Target, a pyridoxamine 5'-phosphate oxidase N-terminal domain-containing protein from Micrococcales: MDETDHAADDTRLARGILDAATYVVLSTADADGVPWATPVWFAAERYRSLWWVSRPGARHSLNLAARPRFAAIAFDGAARPGTGQGLYLAGRATVVTAADDATHGLSLFTADLARQGADPFDPSLVGEGAAFRLYRAVVEQAWILDPRTGSDVRVPVTL

Starting binder, a 77-residue minibinder: SKPFTPEEDREAQQELDDALDFLFMEVILASASGSPSSNPLAAEIARMGLSAVELEAFLEEMKEEAMEELREEKARQ

Predicted starting complex, target first:
């Protein structure tokens, strides 16, 4: 079987993981390379962007301001060893400053909250002078665990 | 007795910001889902039925009170 047949199945698997996730574990580092990991509750946009709100004084926000690189994982921690699947992501994440982008990202975040039964995120809480900022992560690379062998080998996937 | 240095004050504020950033979303989602949060503090706050604006004000007051106590405690040793 050729790689093209597996690629579509792998994309479908990876998209299914992202669609089911309510948060990712986001990994960032400061200017000295000291790592930090934290969950972020996110709204995905067409499998390319993740959007979230956070305080700009939180460590992951400070890290991204200094170094806009991230890694992330969506993983079922309840799965038995060797049976779980994970989605591994890497790319760049930055604070959203353009008004049109902020309106767009907040609408996606609000739609994600609505799917979970939550009220719209009040836009007065986001932006300069407010408690929160909006962040956008652009996914540049993605991987899953190789579904054919049951090994821990990460294989690249196009989302 | 020694007051916080500017660096110590920033670090304390950052630690509170980390905790409050996490807590805010836990409360929002616990309130919506009807499923209790595994975090007892988030579950307690969620039962207060606060809007997002009210929740942020509540948590900011908690942060301000915590910082005041930490600064006073440091000054007293």
């Amino acid at each position: 079987m050729d790689e093209t047949d597996h690629a579509a199945d792998d994309t479908r698997l990876a998209r299914g993981i992202l669609d089911a996730a309510t948060y990712v574990v986001l990994s960032t580092a400061d200017a000295d390379g000291v790592p930090w990991a934290t969950p972020v509750w996110f709204a995905a946009e067409r499998y390319r962007s993740l959007w979230w709100v956070s305080r700009p004084g939180a460590r992951h926000s400070l890290n991204l301001a200094a170094r806009p690189r991230f890694a992330a994982i969506a993983f079922d921690g309840a799965a038995r060893p060797g049976t779980g699947q994970g989605l591994y992501l890497a790319g760049r994440a930055t604070v959203v400053t353009a008004a049109d982008d902020a309106t767009h990202g907040l609408s996606l975040f609000t739609a994600d909250l609505a799917r979970q039964g939550a009220d719209p995120f009040d836009p007065s809480l986001v932006g300069e002078g407010a408690a929160f900022r909006l962040y956008r992560a652009v996914v540049e690379q993605a991987w899953i665990l190789d579904p054919r062998t049951g090994s821990d080998v990460r294989v690249p996937v196009t989302l | 007795s020694k007051p916080f240095t500017p660096e110590e004050d920033r670090e304390a504020q950052q630690e509170l910001d980390d905790a409050l950033d996490f807590l805010f979303m836990e409360v929002i989602l616990a309130s919506a889902s009807g499923s209790p949060s595994s975090n007892p503090l988030a579950a307690e706050i969620a039962r207060m039925g606060l809007s997002a604006v009210e929740l942020e004000a509540f948590l900011e007051e908690m942060k301000e009170e915590a910082m005041e106590e930490l600064r006073e405690e440091k000054a007293r040793q």

The target's family takes its name from a flavin enzyme of vitamin B6 metabolism. The complexes described here are computed models, and every reported effect on binding is likewise a calculation, not a laboratory measurement.

The binder meets the target mainly through its first helix. Near the start of the contact, Q14 lies against the target's R59 and L62, and D18 forms a salt bridge with R59. D17, L20 and D21 gather around the target's R55, with D21 also hydrogen-bonding to S54. Further along, the surface turns greasy: F22 meets P39 and W41, F24 meets F121 and F132, M25 meets W41 and F109, and L29 rests between W41 and Q116. E26 also lies against W41. Past the end of this helix, A32 sits in a loop over G117 and A118. The third helix adds a smaller patch, where V53 and E56 touch L125, and E56 and E60 both form salt bridges with R55.

The site therefore combines two arginines, an aromatic and aliphatic surface, and a tight loop. Each step below changes the parent sequence, meaning the best design so far.

### Step 1: D17I + F24I + E26K + V53A

With D17I, F24I, E26K and V53A introduced together, the binder is predicted to bind far worse, and the parent sequence stays as it was. In the parent, D17 lies against R55 and G57, F24 against F121 and F132, E26 against W41, and V53 against D122 and L125. The variant has no reliable modelled pose, so its new contacts cannot be read. One plausible factor is charge: D17I removes a negative side chain beside the target's arginine. Four mutations arrive at once, however, and the blame cannot be divided among them.

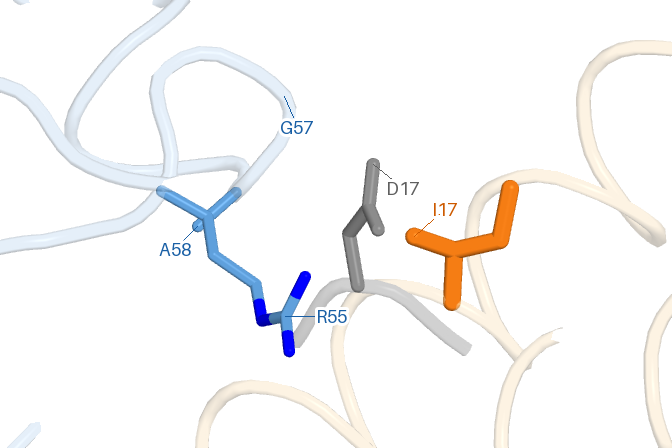
D17I laid onto the parent's pose, with the old side chain gray, the new one orange and target residues R55, G57 and A58 blue. Only one of the repeated predictions is pictured each time, with dashes for its possible hydrogen bonds; a bond that most other predictions lack is treated as absent in the text.

### Step 2: D17H

The single mutation D17H is predicted to make binding far worse, so D17 remains. The new histidine still touches R55 and G57, just as the aspartate did. The changes lie around it: Q14 gains a hydrogen bond to the backbone of G57 but leaves L62, L20 leaves R55, and E60 loses its salt bridge with R55. A likely reason is that histidine lacks the negative charge that suits a position beside an arginine. Touching the same residues is evidently not enough to keep the predicted affinity.

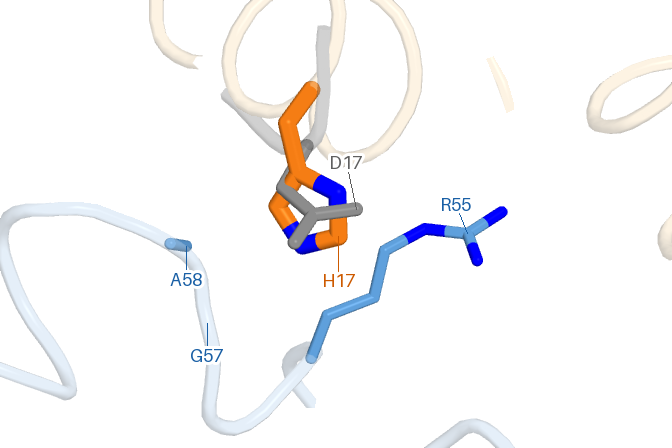
D17H beside target residues R55, G57 and A58.

### Step 3: Q14I + D18V + F22T + A32V

Combining Q14I, D18V, F22T and A32V gives a variant that is predicted to bind far worse, and none of the four is kept. The parent uses Q14 against R59 and L62, D18 for a salt bridge with R59 and a hydrogen bond to that residue's backbone, F22 against P39 and W41, and A32 against G117 and A118. No dependable pose is available for the variant. Valine cannot form the salt bridge that D18 makes, which may contribute to the loss, but the step does not separate that effect from the other three.

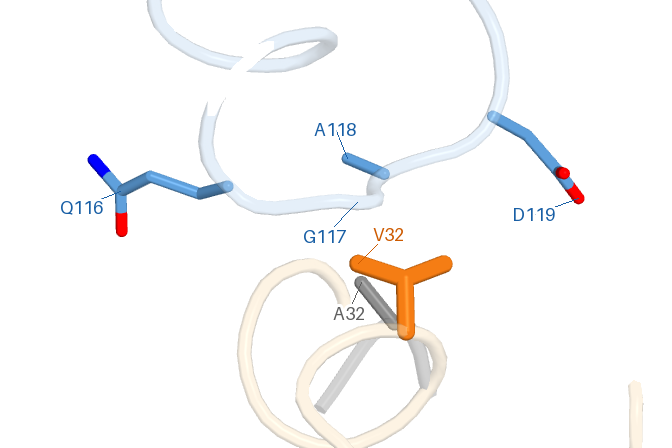
A32V near target residues Q116, G117, A118 and D119.

### Step 4: L20F

L20F, tested alone, is predicted to bind far worse than the parent sequence, which keeps its leucine. L20 originally rests against R55. In the variant, the backbone of F20 hydrogen-bonds to R55, and nearby D21 gains a salt bridge with the same arginine. Q14 also gains a hydrogen bond to the backbone of G57. Against these gains, D17 loses its contacts with R55 and G57, and Q14 loses L62. Phenylalanine is bulkier than leucine, so the neighbors may have had to shift to make room for it.

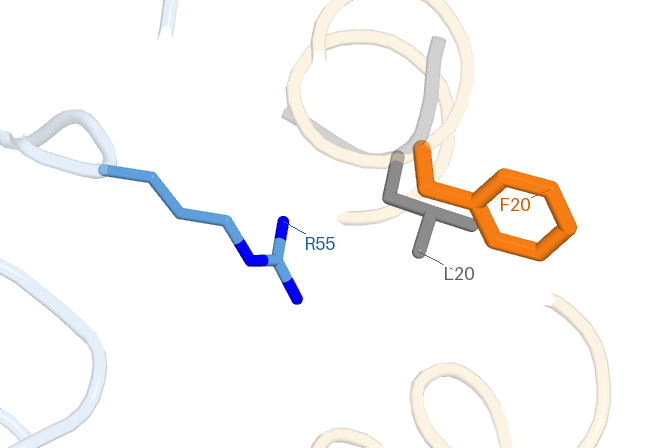
L20F beside target residue R55.

### Step 5: D21N

D21N is predicted to bind about as well as the parent sequence, and the aspartate is retained. Before the change, D21 hydrogen-bonds to S54 and to the backbone of R55 while resting against both residues. Asparagine reproduces every one of these contacts. The two side chains are nearly the same size and both are polar, which probably explains the small effect. Here the hydrogen bonds do not appear to depend on a full negative charge.

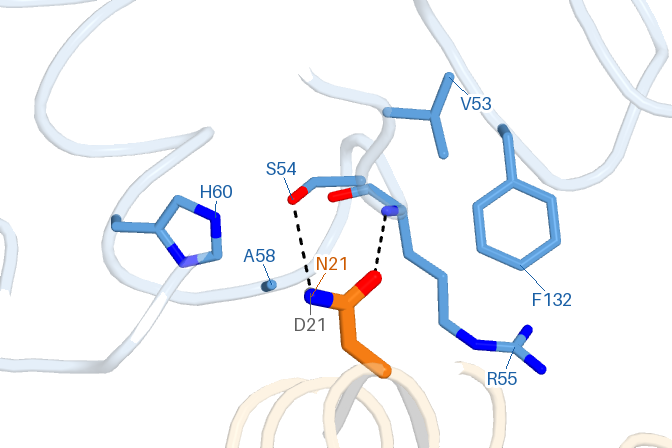
D21N among target residues V53, S54, R55, A58, H60 and F132.

### Step 6: A32R

Replacing the loop alanine through A32R leaves predicted binding essentially unchanged, so A32 stays. The alanine lies against G117 and A118. The arginine keeps A118 and reaches Q116, which it both touches and hydrogen-bonds. Elsewhere, F24 gains L125, I28 forms a backbone-to-backbone hydrogen bond with D119, and S31 hydrogen-bonds to the backbone of G117, while L29 gives up Q116. These extra contacts bring no predicted benefit. Perhaps holding a long, flexible side chain in place offsets what it gains.

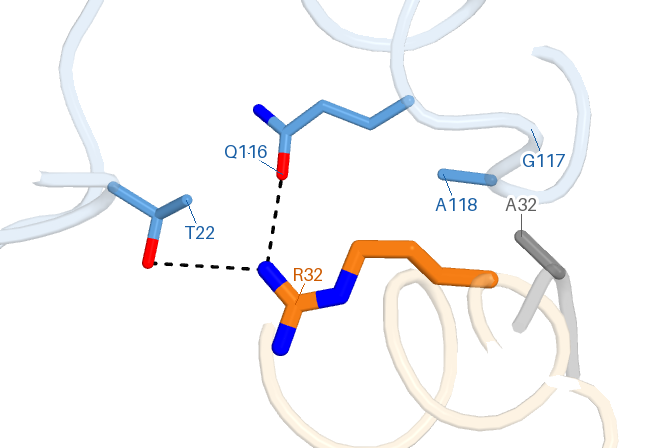
A32R near target residues T22, Q116, G117 and A118.

### Step 7: F24M + L29K + S31K + M62V

F24M, L29K, S31K and M62V, made together, are predicted to bind better, and all four are carried forward into a new parent sequence. M24 keeps the contacts of the old phenylalanine with F121 and F132. K29 still lies against W41 but no longer meets Q116. Positions 31 and 62 have no steady target contact before or after.

Around them, Q14 gains a backbone-to-backbone hydrogen bond with R59, and E15 gains a salt bridge with R59 as well as contact with W36. L20 loses its contact with R55, and E56 its salt bridge there. Methionine is hydrophobic like phenylalanine, which may be why position 24 accepts it. The contacts do not show which mutation deserves the credit, or whether several share it.

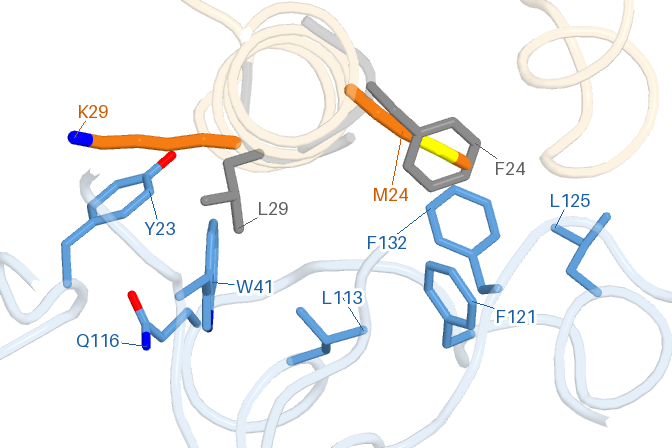
F24M and L29K with target residues Y23, W41, L113, Q116, F121, L125 and F132.

### Step 8: Q14L + M25L + V53Y + L59V

The set Q14L, M25L, V53Y and L59V is predicted to bind far worse than the new parent sequence, so all four are dropped. In that parent, Q14 bonds to R59 through its backbone and lies against R59 and L62. M25 touches Y23, W41 and F109, V53 meets L125, and L59 makes only marginal contact with R55. The variant yields no trustworthy pose. V53Y puts a much larger side chain into the third-helix patch, so crowding is possible, but it remains one suspect among four.

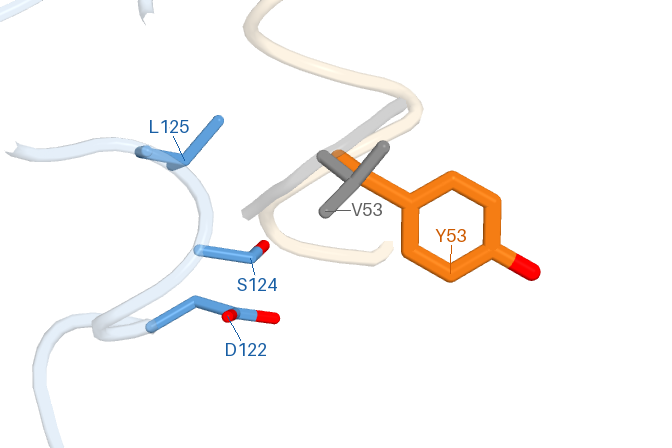
V53Y laid onto the parent's pose, near target residues D122, S124 and L125.

### Step 9: A52S

For A52S, predicted binding is about the same as for the parent sequence, and the alanine is kept. A52 makes only slight contact with D122 and L125, whereas S52 forms a hydrogen bond to the backbone of D122. Other contacts appear too: the backbone of E26 hydrogen-bonds to Y23, K31 forms a salt bridge with D119, and V53 touches D122. On paper the interface looks richer, yet the prediction barely moves. One possible reason is that serine's hydroxyl gives up water to make its new bond, leaving little net gain.

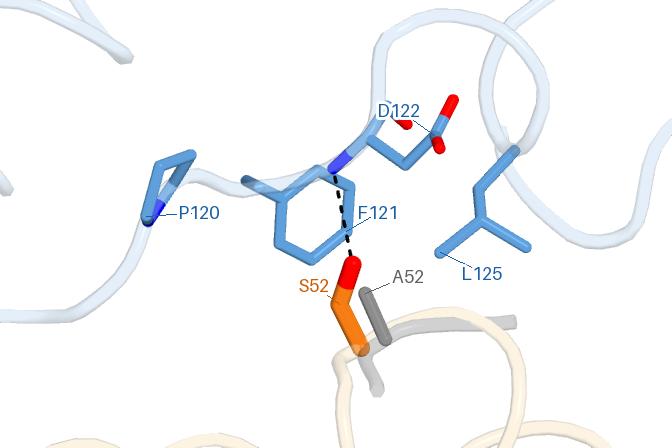
A52S near target residues P120, F121, D122 and L125.

### Step 10: Q14A

Q14A is predicted to bind better, and A14 joins the parent sequence. Alanine keeps the backbone-to-backbone hydrogen bond with R59 and still touches that residue, but the contact with L62 disappears. Nearby, D18 gains T38 while losing H60 and its hydrogen bond to the backbone of R59, and E15 loses its salt bridge with R59. The contact tally alone does not explain an improvement. A reasonable inference is that the polar glutamine side chain was poorly rewarded beside leucine, and that a small side chain suits this position better.

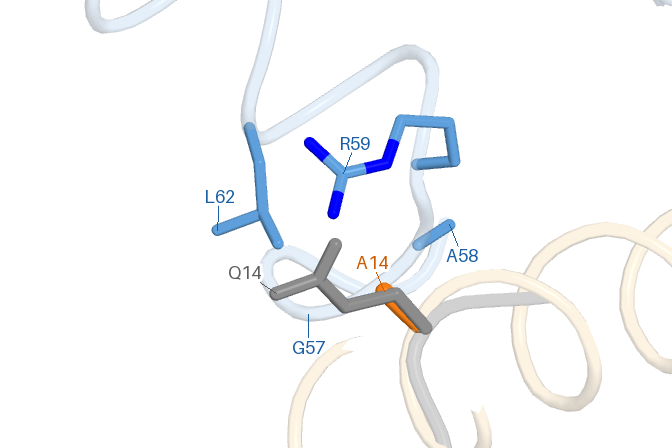
Q14A near target residues G57, A58, R59 and L62.

### Step 11: A14Y + M24L + M25D + I28W

Joining A14Y, M24L, M25D and I28W produces a variant that is predicted to bind far worse, and the parent sequence stands. There, A14 lies close to R59, M24 touches F121 and F132, M25 sits among Y23, W41 and F109, and I28 meets F121. The altered binder has no reliable pose to compare. M25D puts a charged side chain where the parent has a hydrophobic one among aromatic residues, a likely source of trouble. Even so, the other three mutations could also contribute.

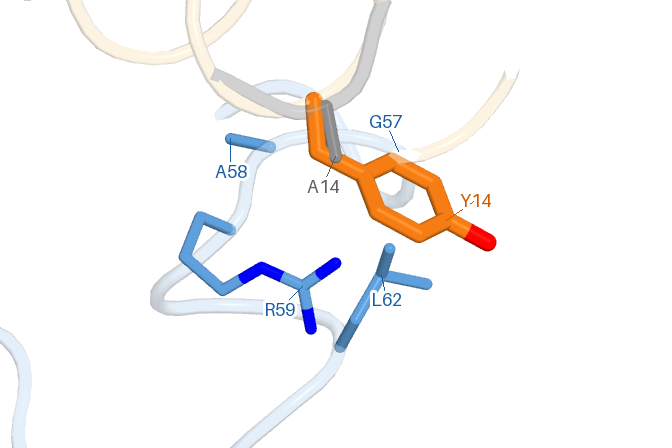
A14Y laid onto the parent's pose, near target residues G57, A58, R59 and L62.

### Step 12: A52S

A52S returns, now on the parent sequence that carries A14, and its predicted binding is again nearly unchanged. The alanine therefore stays. As before, S52 hydrogen-bonds to the backbone of D122, K31 forms a salt bridge with D119, and V53 touches D122. This time M25 loses its contact with F109. That lost hydrophobic contact may offset the new polar ones. In both backgrounds, position 52 seems to accept either small side chain.

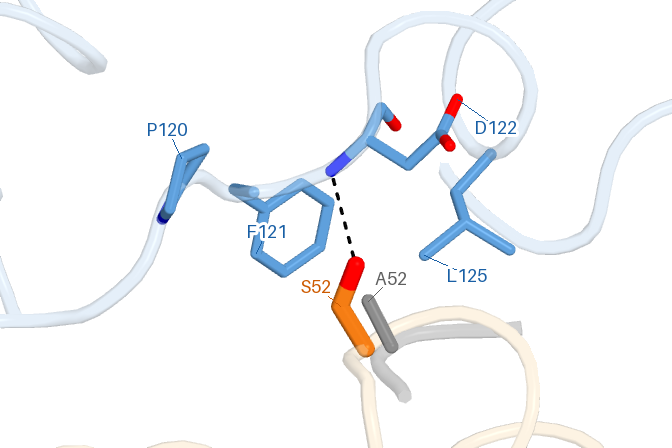
A52S in the A14 background, near target residues P120, F121, D122 and L125.

### Step 13: F22L

With F22L, the binder is predicted to bind worse, though not drastically, and F22 is retained. In the current parent, the phenylalanine touches Y23 and P39. Leucine keeps P39 but loses Y23. D18 shifts as well, giving up T38 while gaining A58 and a hydrogen bond to the backbone of R59. Leucine is hydrophobic but has no aromatic ring, and the loss of that ring beside a tyrosine offers a simple explanation for the weaker prediction.

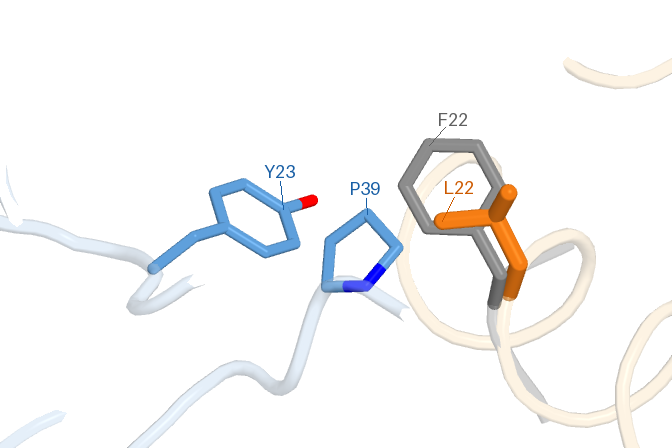
F22L near target residues Y23 and P39.

### Step 14: E11R + E15A + M24S + E26D

When E11R, E15A, M24S and E26D are made at once, the result is predicted to bind far worse, and the parent sequence is unchanged. The original side chains have varied roles: E11 forms a salt bridge with R59, E15 touches W36, M24 meets F121 and F132, and E26 hydrogen-bonds to Y23 through both its side chain and its backbone. The model does not settle on a dependable pose for the variant. E11R would replace an attractive charge with a repulsive one near R59, a probable cost, though its share of the total is unknown.

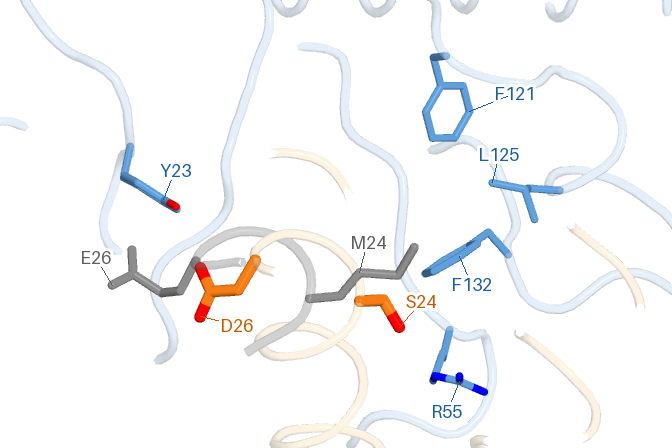
M24S and E26D with target residues Y23, R55, F121, L125 and F132.

### Step 15: E26K

E26K by itself is predicted to bind far worse, so the glutamate remains in the parent sequence. E26 hydrogen-bonds to Y23 through side chain and backbone alike. K26 loses both bonds and makes only faint contact with W41. The disturbance spreads: F22 and M25 also leave Y23, and D18 leaves T38. Lysine reverses the charge at this position, which probably disrupts the arrangement around the tyrosine.

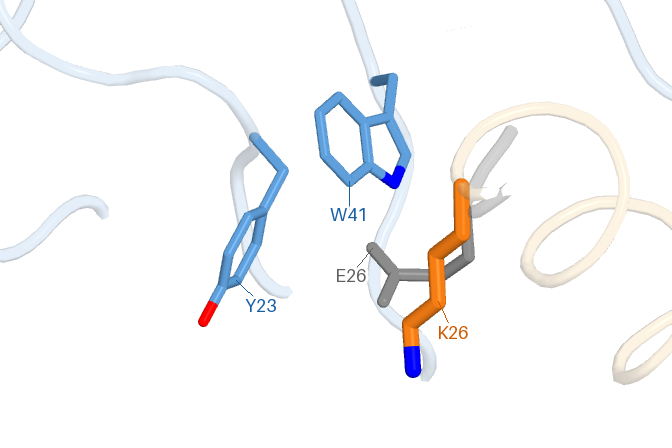
E26K near target residues Y23 and W41.

### Step 16: E15Y + L20F + D21E + A32Q

The combination of E15Y, L20F, D21E and A32Q is predicted to bind far worse than the parent sequence, and nothing is carried forward. In the parent, E15 touches W36, L20 only grazes R55, and A32 covers G117 and A118. D21 does more: it hydrogen-bonds to S54 and to the backbone of R55, and forms a salt bridge with R55. No credible pose emerges for the variant. Since L20F alone was already predicted to be strongly harmful, its added bulk may well contribute here, but the other mutations are not cleared.

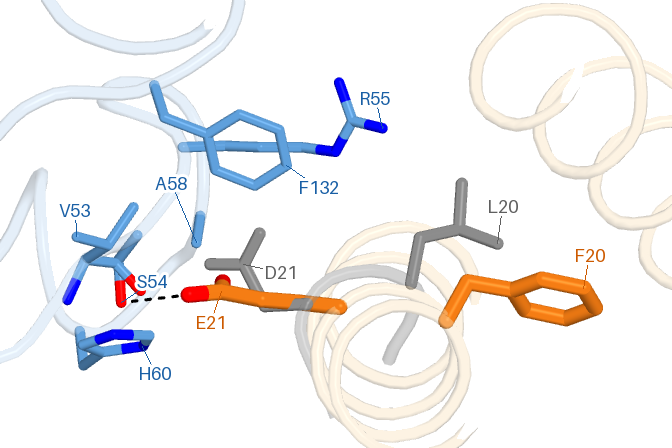
D21E and L20F with target residues V53, S54, R55, A58, H60 and F132.

### Step 17: A32G

A32G is predicted to bind about as well as the parent sequence, which keeps its alanine. Glycine has no side chain to lay against the loop, and only light contact with G117, A118 and D119 remains. In exchange, M25 gains F121, and I28 gains contact with D119 plus a backbone-to-backbone hydrogen bond to it. Alanine's side chain is a single methyl group, so removing it probably costs little, and the new contacts nearby may balance the loss.

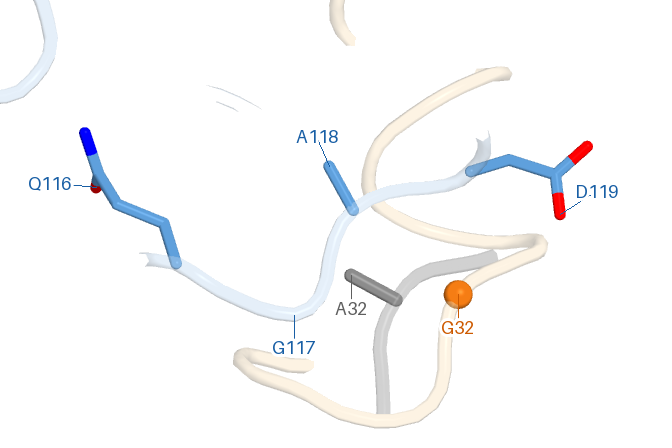
A32G near target residues Q116, G117, A118 and D119.

### Step 18: D18N + E26V + A32L + E56L

D18N, E26V, A32L and E56L together are predicted to bind far worse, leaving the parent sequence intact. D18 is especially well connected in that parent. Its side chain hydrogen-bonds to W36, T38 and H60 and to the backbone of H60, and it also lies against R59. E26 bonds to Y23, A32 covers G117 and A118, and E56 touches L125 and A131. The variant's pose is too uncertain to interpret. E26V cannot preserve the side-chain hydrogen bond to Y23, a plausible part of the loss, but the step isolates no single cause.

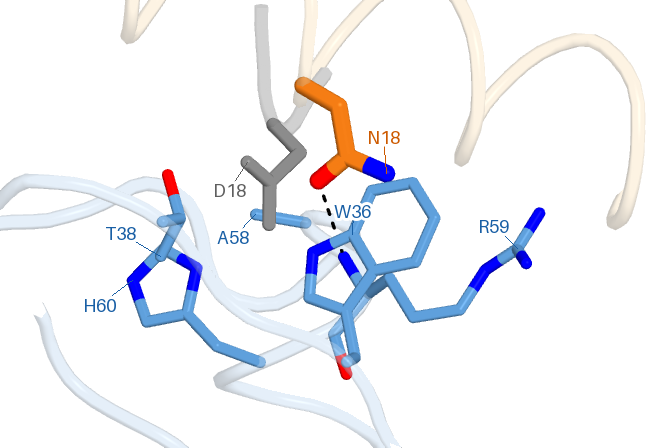
D18N near target residues W36, T38, A58, R59 and H60.

### Step 19: E26M

E26M is predicted to bind worse than the parent sequence, and E26 is kept. Both of the glutamate's hydrogen bonds to Y23 vanish, leaving M26 with only a light touch on that tyrosine. M25 loses Y23 as well, while D18 gains A58. Methionine is similar in length to glutamate but is hydrophobic and uncharged, so it cannot replace the side-chain hydrogen bond. The predicted loss is smaller than with lysine at the same position, which fits the idea that reversing the charge is worse than removing it.

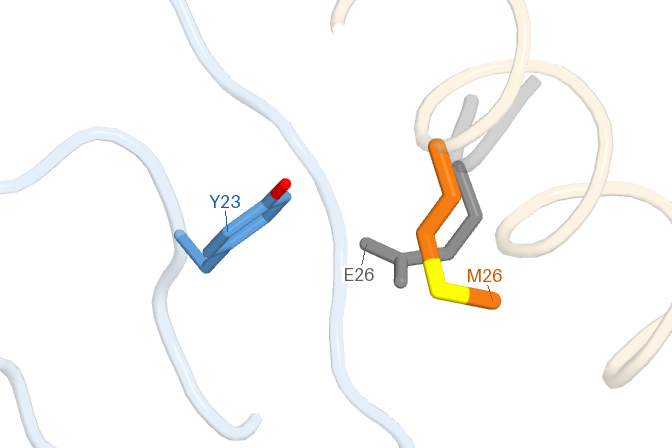
E26M near target residue Y23.

### The final design

The best design is the parent sequence left after step 10, which carries Q14A, F24M, L29K, S31K and M62V: SKPFTPEEDREAQAELDDALDFLMMEVIKAKASGSPSSNPLAAEIARMGLSAVELEAFLEEVKEEAMEELREEKARQ

It is predicted to bind far better than the starting binder.

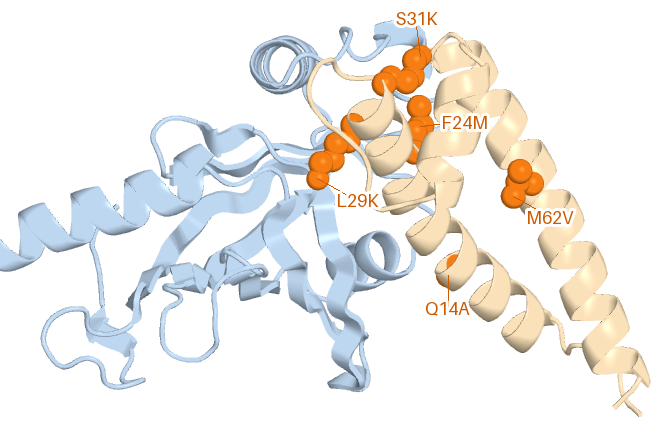
The whole final complex, with the target pale blue, the binder pale orange and the side chains that differ from the start shown as orange spheres.

### What this target wants from a binder

The predictions favor a first helix that is acidic where it meets R55 and R59. Aspartate is the better choice at position 17, since histidine alone is strongly unfavorable despite touching the same residues. At D21, asparagine performs equally well in the starting background, so a polar side chain of that size matters more than its charge. E11 and D18 also make polar contacts worth preserving, but their replacements were tested only in groups.

Size matters beside these polar positions. Alanine is favored over glutamine at 14, and larger hydrophobic residues there appear only in failing combinations. At 20, leucine is preferred to bulkier phenylalanine.

Around Y23, the predictions favor phenylalanine at 22 and glutamate at 26. Leucine at 22 weakens binding, as does methionine at 26, and lysine at 26 is worse still. M24 and M25 supply hydrophobic contacts to the neighboring aromatic surface. Methionine at 24 arrived within a successful group, so its own value is unproven, as is that of the lysines at 29 and 31.

The loop facing G117 and A118 is more forgiving: alanine, glycine and arginine at 32 score alike, although arginine was tried only in the starting background. Valine, leucine and glutamine there occur only in failing groups. On the third helix, alanine and serine at 52 are interchangeable, while V53 and E56 are best left alone until their replacements are tested singly.

Above all, the predictions advise against reversing charge at 26, adding bulk at 20, or giving up the acid at 17. They also caution against counting contacts: several mutations gain hydrogen bonds without any predicted improvement in binding.